This site on a GIY-YIG nuclease family protein from Chloroflexota poses a problem of mixed chemistry. Nonpolar side chains lie among amides, charges and exposed strand backbone, so a binder has to cover greasy surface while leaving polar groups with either water or a partner.

Target sequence: MSAYCYIVECIDGSFYTGWTTDPQRRLKQHNAGSGARYTRARCPVQLVYVEVQPNRSMAMKREKTIKKLSHAQKQALADEKKISDGGDVSESIS

The starting binder was a nanobody: QVQLVESGGGSVQAGGSLRLSCAASGSSISIYIVGWYRQAPGKQRELVAAIASDGRIYYADFVKGRFTISRDNAKNTVYLQMNSLKPEDTAVYYCKASPETPGGFRPAPRYWGQGTQVTVSS

A model of the two together, with the target as the first chain:
């Protein structure tokens, strides 16, 4: 069963990092106020980054690594495709 | 997809007021979290205020009490009323919309307007 590491952006612009086996269910939990203490106070949250991990153990290790990143480093993970800042403008005009 | 157009910027004296508008088209603004951001020369873009689809609101500490964010779903528009303006508020102001429940298992898209200039003279 796949495991996932993810980042959500809170209403105040801060990031929260977690791991889960079901990111959509976890996102619903956060927004229903039954997620983490941090996100409960800062809802709604939106998923901005997700990556697959081979198992729960690897996801937990990766989660710890991602949590140590700065806000700018987490933003860079979310923007992996080397798109110029100012938002994702690829296909935005089309 | 949603397109956003900001308006209402301009030049005012310190202590003055401006109302910014973020008019949405192509989709109802009611399903989005909408935020106002600003970027002054040489500084990073920073969140000013945000409003969620259910009406929950966030204000950055530096603008609390002076600015008010609101949404009018009938006009498909989000507003930022800015009172007691200071020279430090001089910046380009952008609105951003991002859907609260995006389809599928992927990060929510983010839509930006082109920005409107606010200049506050001392």
């Amino acid at each position: 069963m796949s495991a996932y590491c993810y980042i959500v952006e809170c209403i105040d612009g801060s990031f929260y990092t977690g791991w889960t086996t079901d990111p959509q269910r976890r996102l619903k939990q956060h927004n229903a106020g039954s997620g983490a203490r941090y996100t409960r106070a800062r809802c709604p949250v939106q998923l901005v980054y997700v990556e697959v991990q081979p198992n729960r153990s690897m996801a937990m290790k990766r989660e710890k690594t991602i949590k140590k990143l700065s806000h700018a480093q987490k933003q860079a993970l979310a923007d992996e495709k080397k798109i110029s800042d100012g938002g994702d403008v690829s296909e935005s005009i089309s | 997809q949603v397109q956003l157009v900001e308006s209402g910027g301009g030049s005012v004296q310190a202590g003055g007021s401006l109302r910014l508008s973020c008019a949405a088209s192509g989709s109802s603004i009611s399903i989005y979290i909408v935020g106002w951001y600003r970027q002054a020369p040489g500084k990073q873009r920073e969140l000013v205020a945000a409003i969620a689809s259910d009406g929950r609101i966030y204000y950055a500490d530096f603008v609390k009490g002076r600015f008010t964010i609101s949404r009018d779903n009938a006009k498909n528009t989000v507003y930022l009323q800015m009172n007691s303006l200071k020279p430090e508020d001089t910046a380009v102001y952008y609105c951003k919309a991002s859907p609260e429940t995006p389809g599928g298992f992927r990060p929510a898209p983010r839509y930006w307007g082109q920005g409107t200039q606010v200049t506050v003279s001392s």

Residues are numbered sequentially along each chain, without an antibody numbering scheme. Every structure and binding effect described here was computed, not measured. Each candidate was made from the reference, the best design so far, and compared with it; all swaps were in the binder.

### Candidate 1: I33A, Y58L, F105W, A108V

Ile33 lay against target Pro44 and Gln46, Tyr58 against target Ile11 and Asp12, and Phe105 against target Pro23 and Gln24. Ala108 shared a backbone hydrogen bond with target Leu47. Replacing all four was predicted to weaken binding greatly. No reliable binding pose emerged, and no single swap could be blamed.

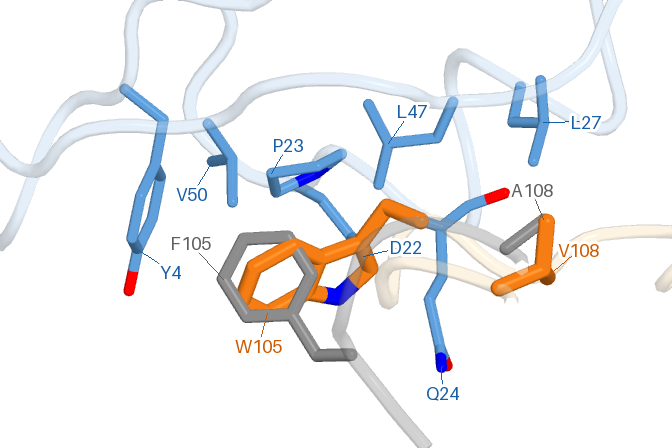
F105W and A108V overlaid on the reference pose near target Pro23, Gln24 and Leu47, with old side chains gray, new ones orange and target residues blue. Here and below, any dashes link polar atoms that lie close in one sampled model; the text counts only contacts that most of the models share.

### Candidate 2: P107N

Pro107, in the binder's CDR3 loop, rested on Val48 of a target strand. With asparagine there, the candidate scored far below the reference. It could not be placed confidently, perhaps because an amide is costly to dehydrate against valine.

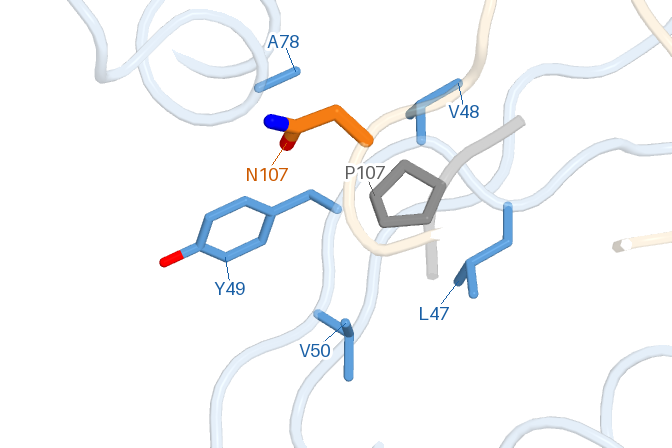
P107N overlaid on the reference pose, beside target Leu47 through Val50.

### Candidate 3: P107G

Glycine removed the ring that touched target Val48. The calculation strongly disfavored this and left the pose uncertain. Glycine probably sacrificed nonpolar contact while loosening the loop.

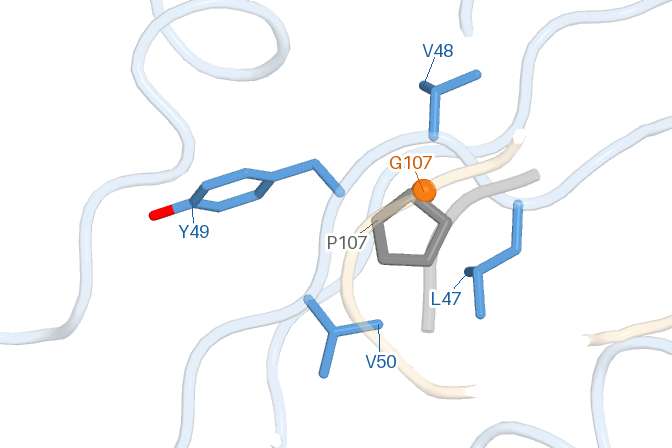
P107G beside target Leu47, Val48, Tyr49 and Val50.

### Candidate 4: R110E

This swap reversed the charge of CDR3's Arg110, which formed a salt bridge with target Asp79. The modelled interaction got weaker. The pose shifted, and Glu110 paired with target Lys82 but also approached target Glu9. Repulsion between the acids may have offset the new pairing.

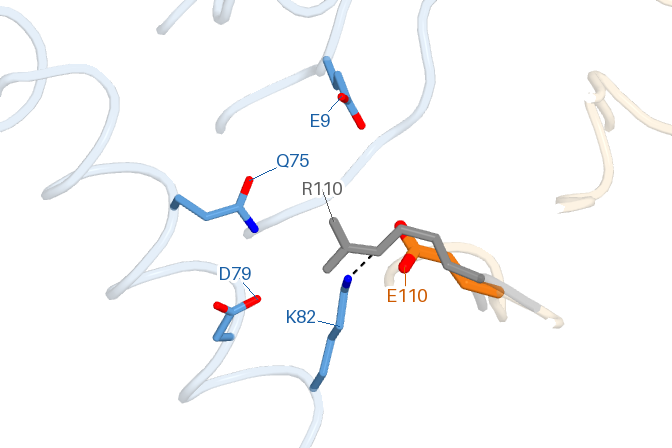
R110E among target Glu9, Asp79 and Lys82.

### Candidate 5: P107D

Aspartate replaced the proline lying on target Val48. Predicted binding weakened sharply, with no dependable pose. A short acid needs water or a polar partner, which valine's side chain presumably denied it.

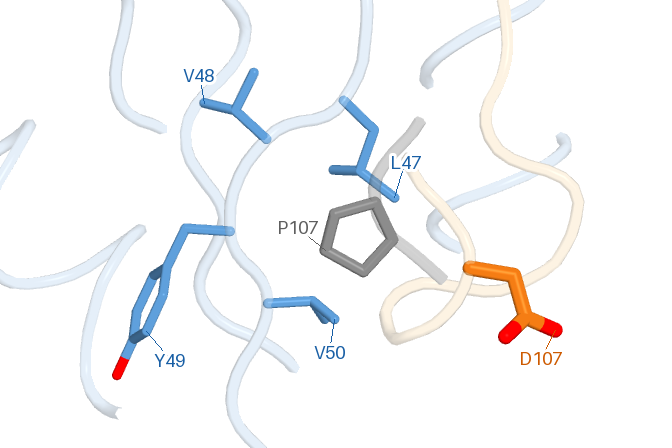
P107D superimposed on the reference pose near target Val48.

### Candidate 6: P107F

Phenylalanine put a large aromatic group where Pro107 met target Val48. It scored far below the reference, and its placement was unresolved. Nonpolar character alone seemed insufficient; the ring may have been too bulky.

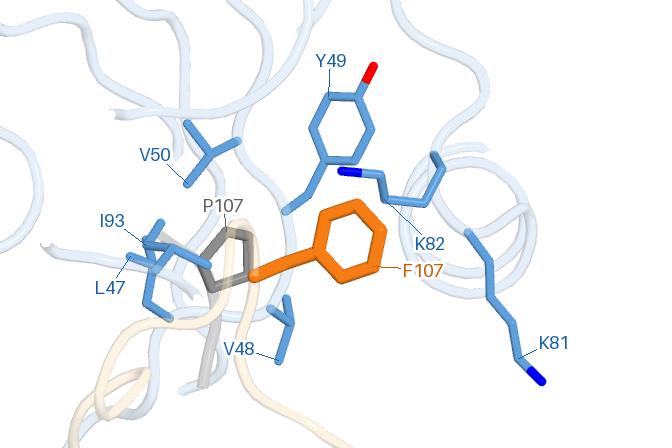
P107F with target Val48, Tyr49 and Lys82.

### Candidate 7: P107E

Glutamate, longer than aspartate, took over the proline's position on target Val48. The swap was heavily disfavored and gave no trustworthy pose. Extra reach apparently did not relieve the mismatch between charge and nonpolar surface.

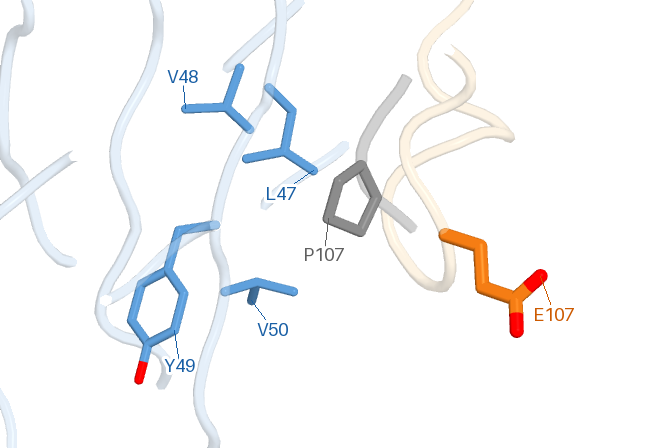
P107E laid onto the reference pose along target Leu47 through Val50.

### Candidate 8: Y58T

Tyr58 in CDR2 covered Ile11 and Asp12 of a target loop. Threonine made the modelled interaction much weaker. The pose was uncertain, but the shorter side chain plausibly could not span the same surface.

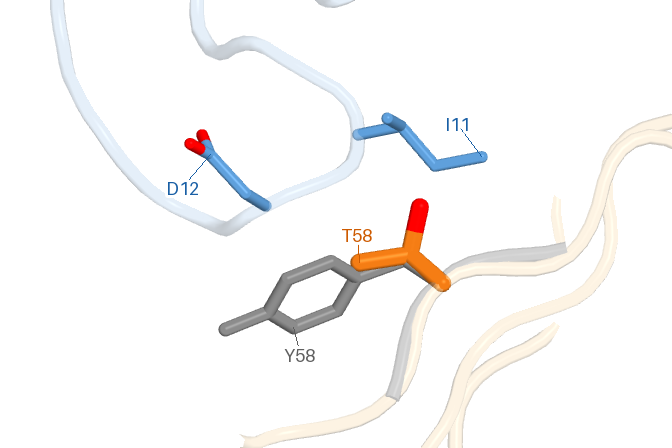
Y58T overlaid on the reference pose beside target Ile11 and Asp12.

### Candidate 9: S98I

Ser98 in CDR3 hydrogen-bonded to target Gln46, through both side-chain and backbone contacts. Isoleucine was predicted to strengthen binding, and this candidate became the reference.

Ile98 packed against Gln46 instead. Binder Pro99 lost its backbone hydrogen bond to that residue, while binder Glu100 gained contact with it and binder Pro107 reached target Val50. The added packing probably outweighed the lost hydrogen bonds, which often earn little where water can substitute for them.

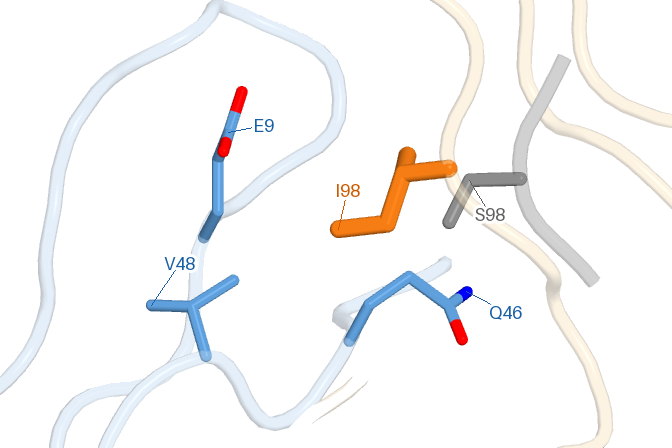
S98I with target Glu9, Gln46 and Val48.

### Candidate 10: Y58M, T101H, P107L, R110W

Tyr58 covered target Ile11 and Asp12, Thr101 grazed target Gln46, and Pro107 now lay along target Val48 through Val50. Arg110 engaged target Val48, Ala78, Asp79 and Lys82. The combination scored far below the new reference. Without a credible pose, its effects could not be separated.

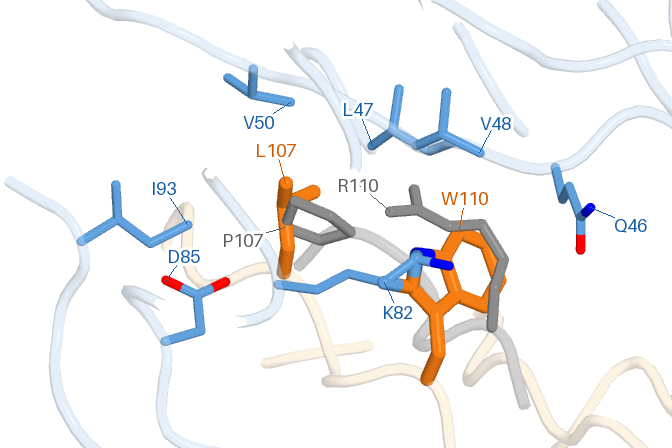
P107L and R110W near target Val48, Val50 and Lys82.

### Candidate 11: R56V, G104H, F105L, P107L

Arg56 leaned on target Cys43, and Pro107 on target Val48 through Val50. Gly104 skimmed target Gln24, while Phe105 lightly touched target Gln24, Leu47 and Val50. The calculation strongly disfavored these swaps and settled on no clear pose. P107L was shared with the previous candidate but was never tested alone.

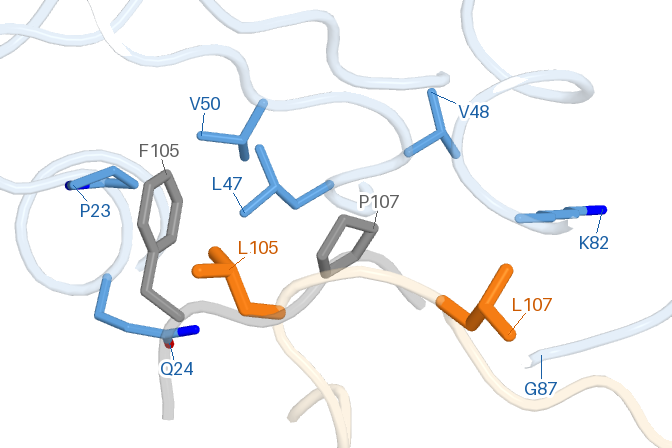
F105L and P107L near target Gln24, Leu47 and Val48.

### Candidate 12: R56E

An acid replaced Arg56 of CDR2, which lay against target Cys43. The modelled interaction became far weaker, with no reliable placement. Either lost packing or the reversed charge could have mattered; the contacts did not distinguish them.

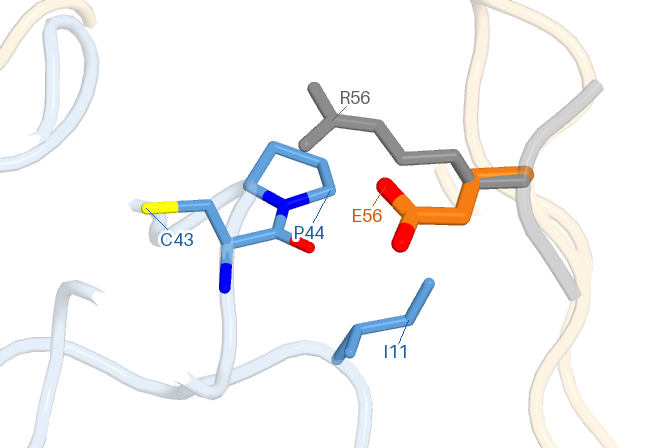
R56E superimposed on the reference pose near target Ile11, Cys43 and Pro44.

### Candidate 13: P99L, P102G, G104D, P107V

Within CDR3, Pro99 and Pro102 only brushed target Gln46, and Gly104 brushed target Gln24. Pro107 packed along target Val48 through Val50. This candidate scored far above the reference and replaced it, carrying all four swaps forward with S98I.

Val107 contacted target Leu47 and Val48, and Gly102 made a backbone hydrogen bond to target Asn31. Leu99 and Asp104 touched the target only lightly. Binder Thr101 and Phe105 gained hydrogen bonds to target Gln46 and Gln24 respectively, although Arg110 lost its salt bridge to target Asp79. Removing three prolines may have let the loop settle differently while compact valine preserved nonpolar packing, but the credit belonged to the set.

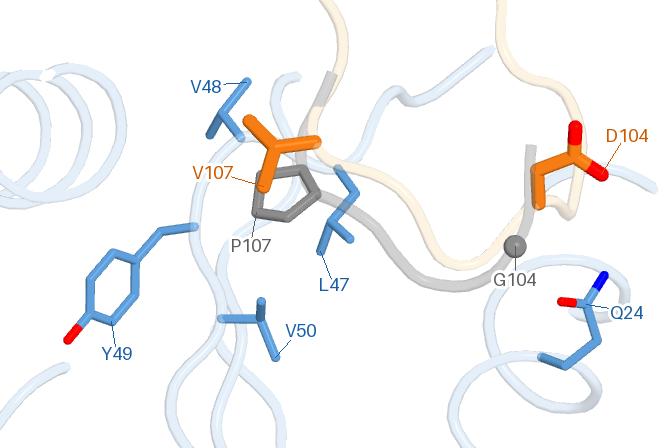
P107V and G104D with target Gln24, Leu47 and Val48.

### Candidate 14: I98K

Lysine replaced the isoleucine resting on target Gln46. Binding was predicted to weaken greatly, and no convincing pose appeared. Although target Glu9 was nearby, partly burying a flexible, charged side chain probably cost too much.

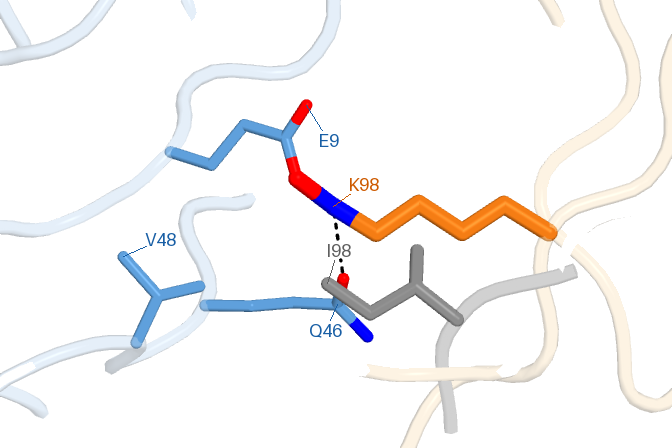
I98K near target Glu9, Gln46 and Val48.

### Candidate 15: I33K, I57V, P109E, Y111W

Ile33 contacted target Pro44 and Gln46, and Ile57 grazed target Ile11. Binder Pro109 and Tyr111 had no consistent partners. Together the swaps were strongly disfavored, leaving the pose in doubt. Lysine at a packed position was a plausible cause, though it was not isolated.

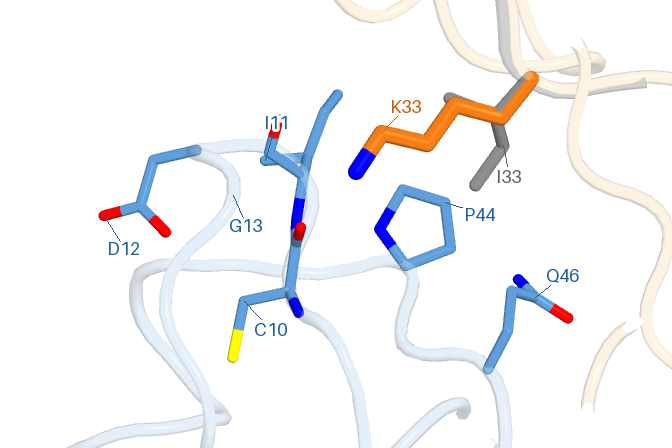
I33K overlaid on the reference pose near target Ile11, Pro44 and Gln46.

### Candidate 16: G102I

Gly102 made a backbone hydrogen bond to target Asn31. With isoleucine, the modelled interaction got much weaker. Ile102 found no lasting contact, Phe105 lost its hydrogen bond to target Gln24, and Val107 traded target Leu47 for Tyr49. A branched side chain probably disallowed a loop shape open to glycine, disturbing residues farther along.

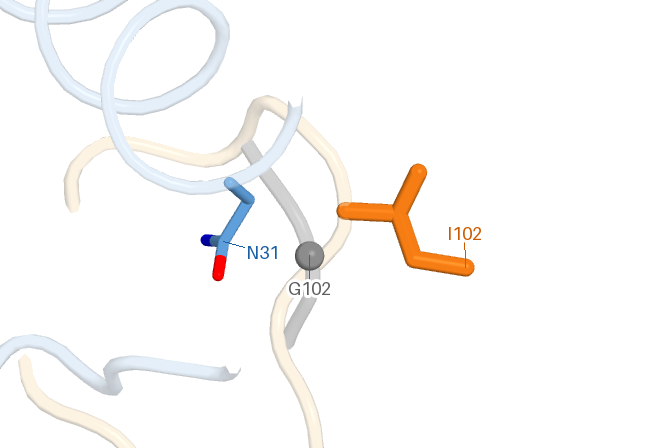
G102I with target Asn31.

### Candidate 17: K96I, V107D, A108P, P109R

Lys96 formed a salt bridge with target Glu9, Val107 covered target Leu47 and Val48, and Ala108 paired with target Leu47 backbone to backbone. Pro109 had no regular contact. The candidate scored far below the reference and lacked a dependable pose. Likely causes included the removed lysine charge, an acid on nonpolar surface and proline's missing backbone NH.

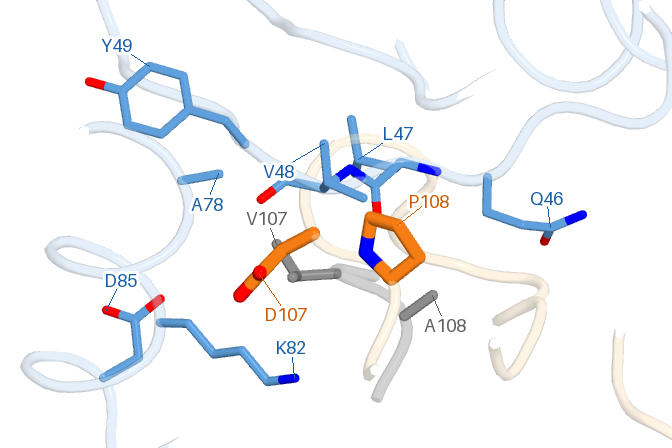
V107D and A108P laid onto the reference pose beside target Leu47 and Val48.

### Candidate 18: I33T

Ile33 in CDR1 sat against target Pro44 and Gln46. Threonine was favored by the calculation and was kept. Thr33 touched those residues and target Ile11 only lightly, and binder Gly103 lost a backbone hydrogen bond to target Gln24. These contacts did not explain the gain.

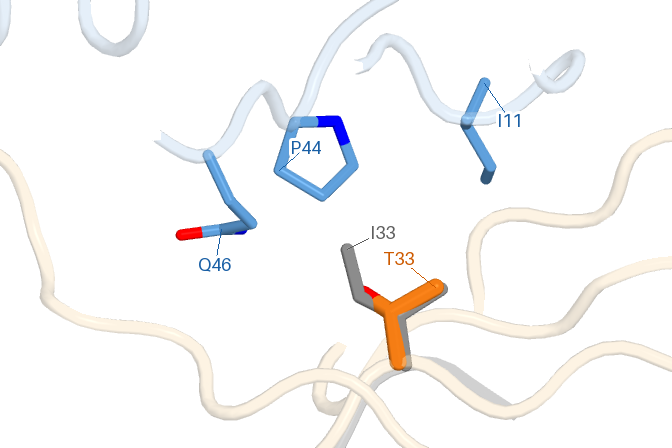
I33T with target Ile11, Pro44 and Gln46.

### The resulting design

Candidate 18 was the best overall and scored far above the start, carrying I33T, S98I, P99L, P102G, G104D and P107V. Its interface was predicted with confidence.

Final sequence: QVQLVESGGGSVQAGGSLRLSCAASGSSISIYTVGWYRQAPGKQRELVAAIASDGRIYYADFVKGRFTISRDNAKNTVYLQMNSLKPEDTAVYYCKAILETGGDFRVAPRYWGQGTQVTVSS

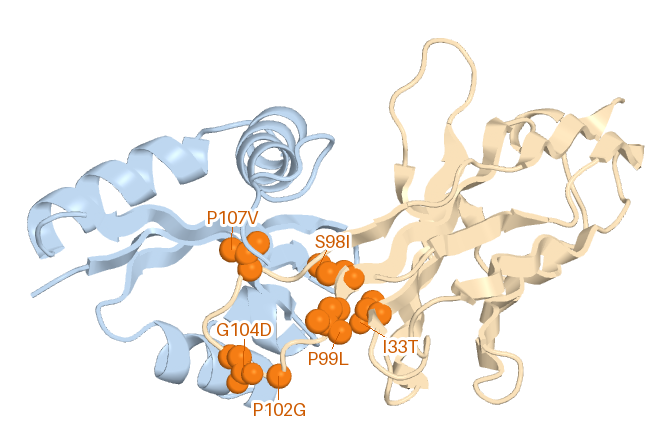
The final complex, with the target pale blue, the binder pale orange and side chains that differ from the start as orange spheres.

### What this target wants

The predictions favored a CDR3 fitted along the target strand from Gln46 to Val50. Binder Ile98, Glu100 and Thr101 gathered around target Gln46, with isoleucine preferred over serine or lysine at 98. Binder position 107 suited a compact nonpolar residue, proline or, in the remodelled loop, valine. That loop preferred glycine to isoleucine at 102.

The final model also joined binder Ala108 to the backbone of target Leu47, paired Lys96 with target Glu9, and set Phe105 against target Tyr4, Pro23, Gln24, Leu47 and Val50. None of these three binder positions was tested alone. Single swaps supported keeping aromatic Tyr58 on target Ile11 and Asp12, long Arg56 on target Cys43, Arg110 by target Val48, and the smaller threonine at binder position 33.

The predictions argued against acids at binder positions 56 and 110, a short side chain at 58, and glycine, polar, acidic or bulky aromatic residues at 107.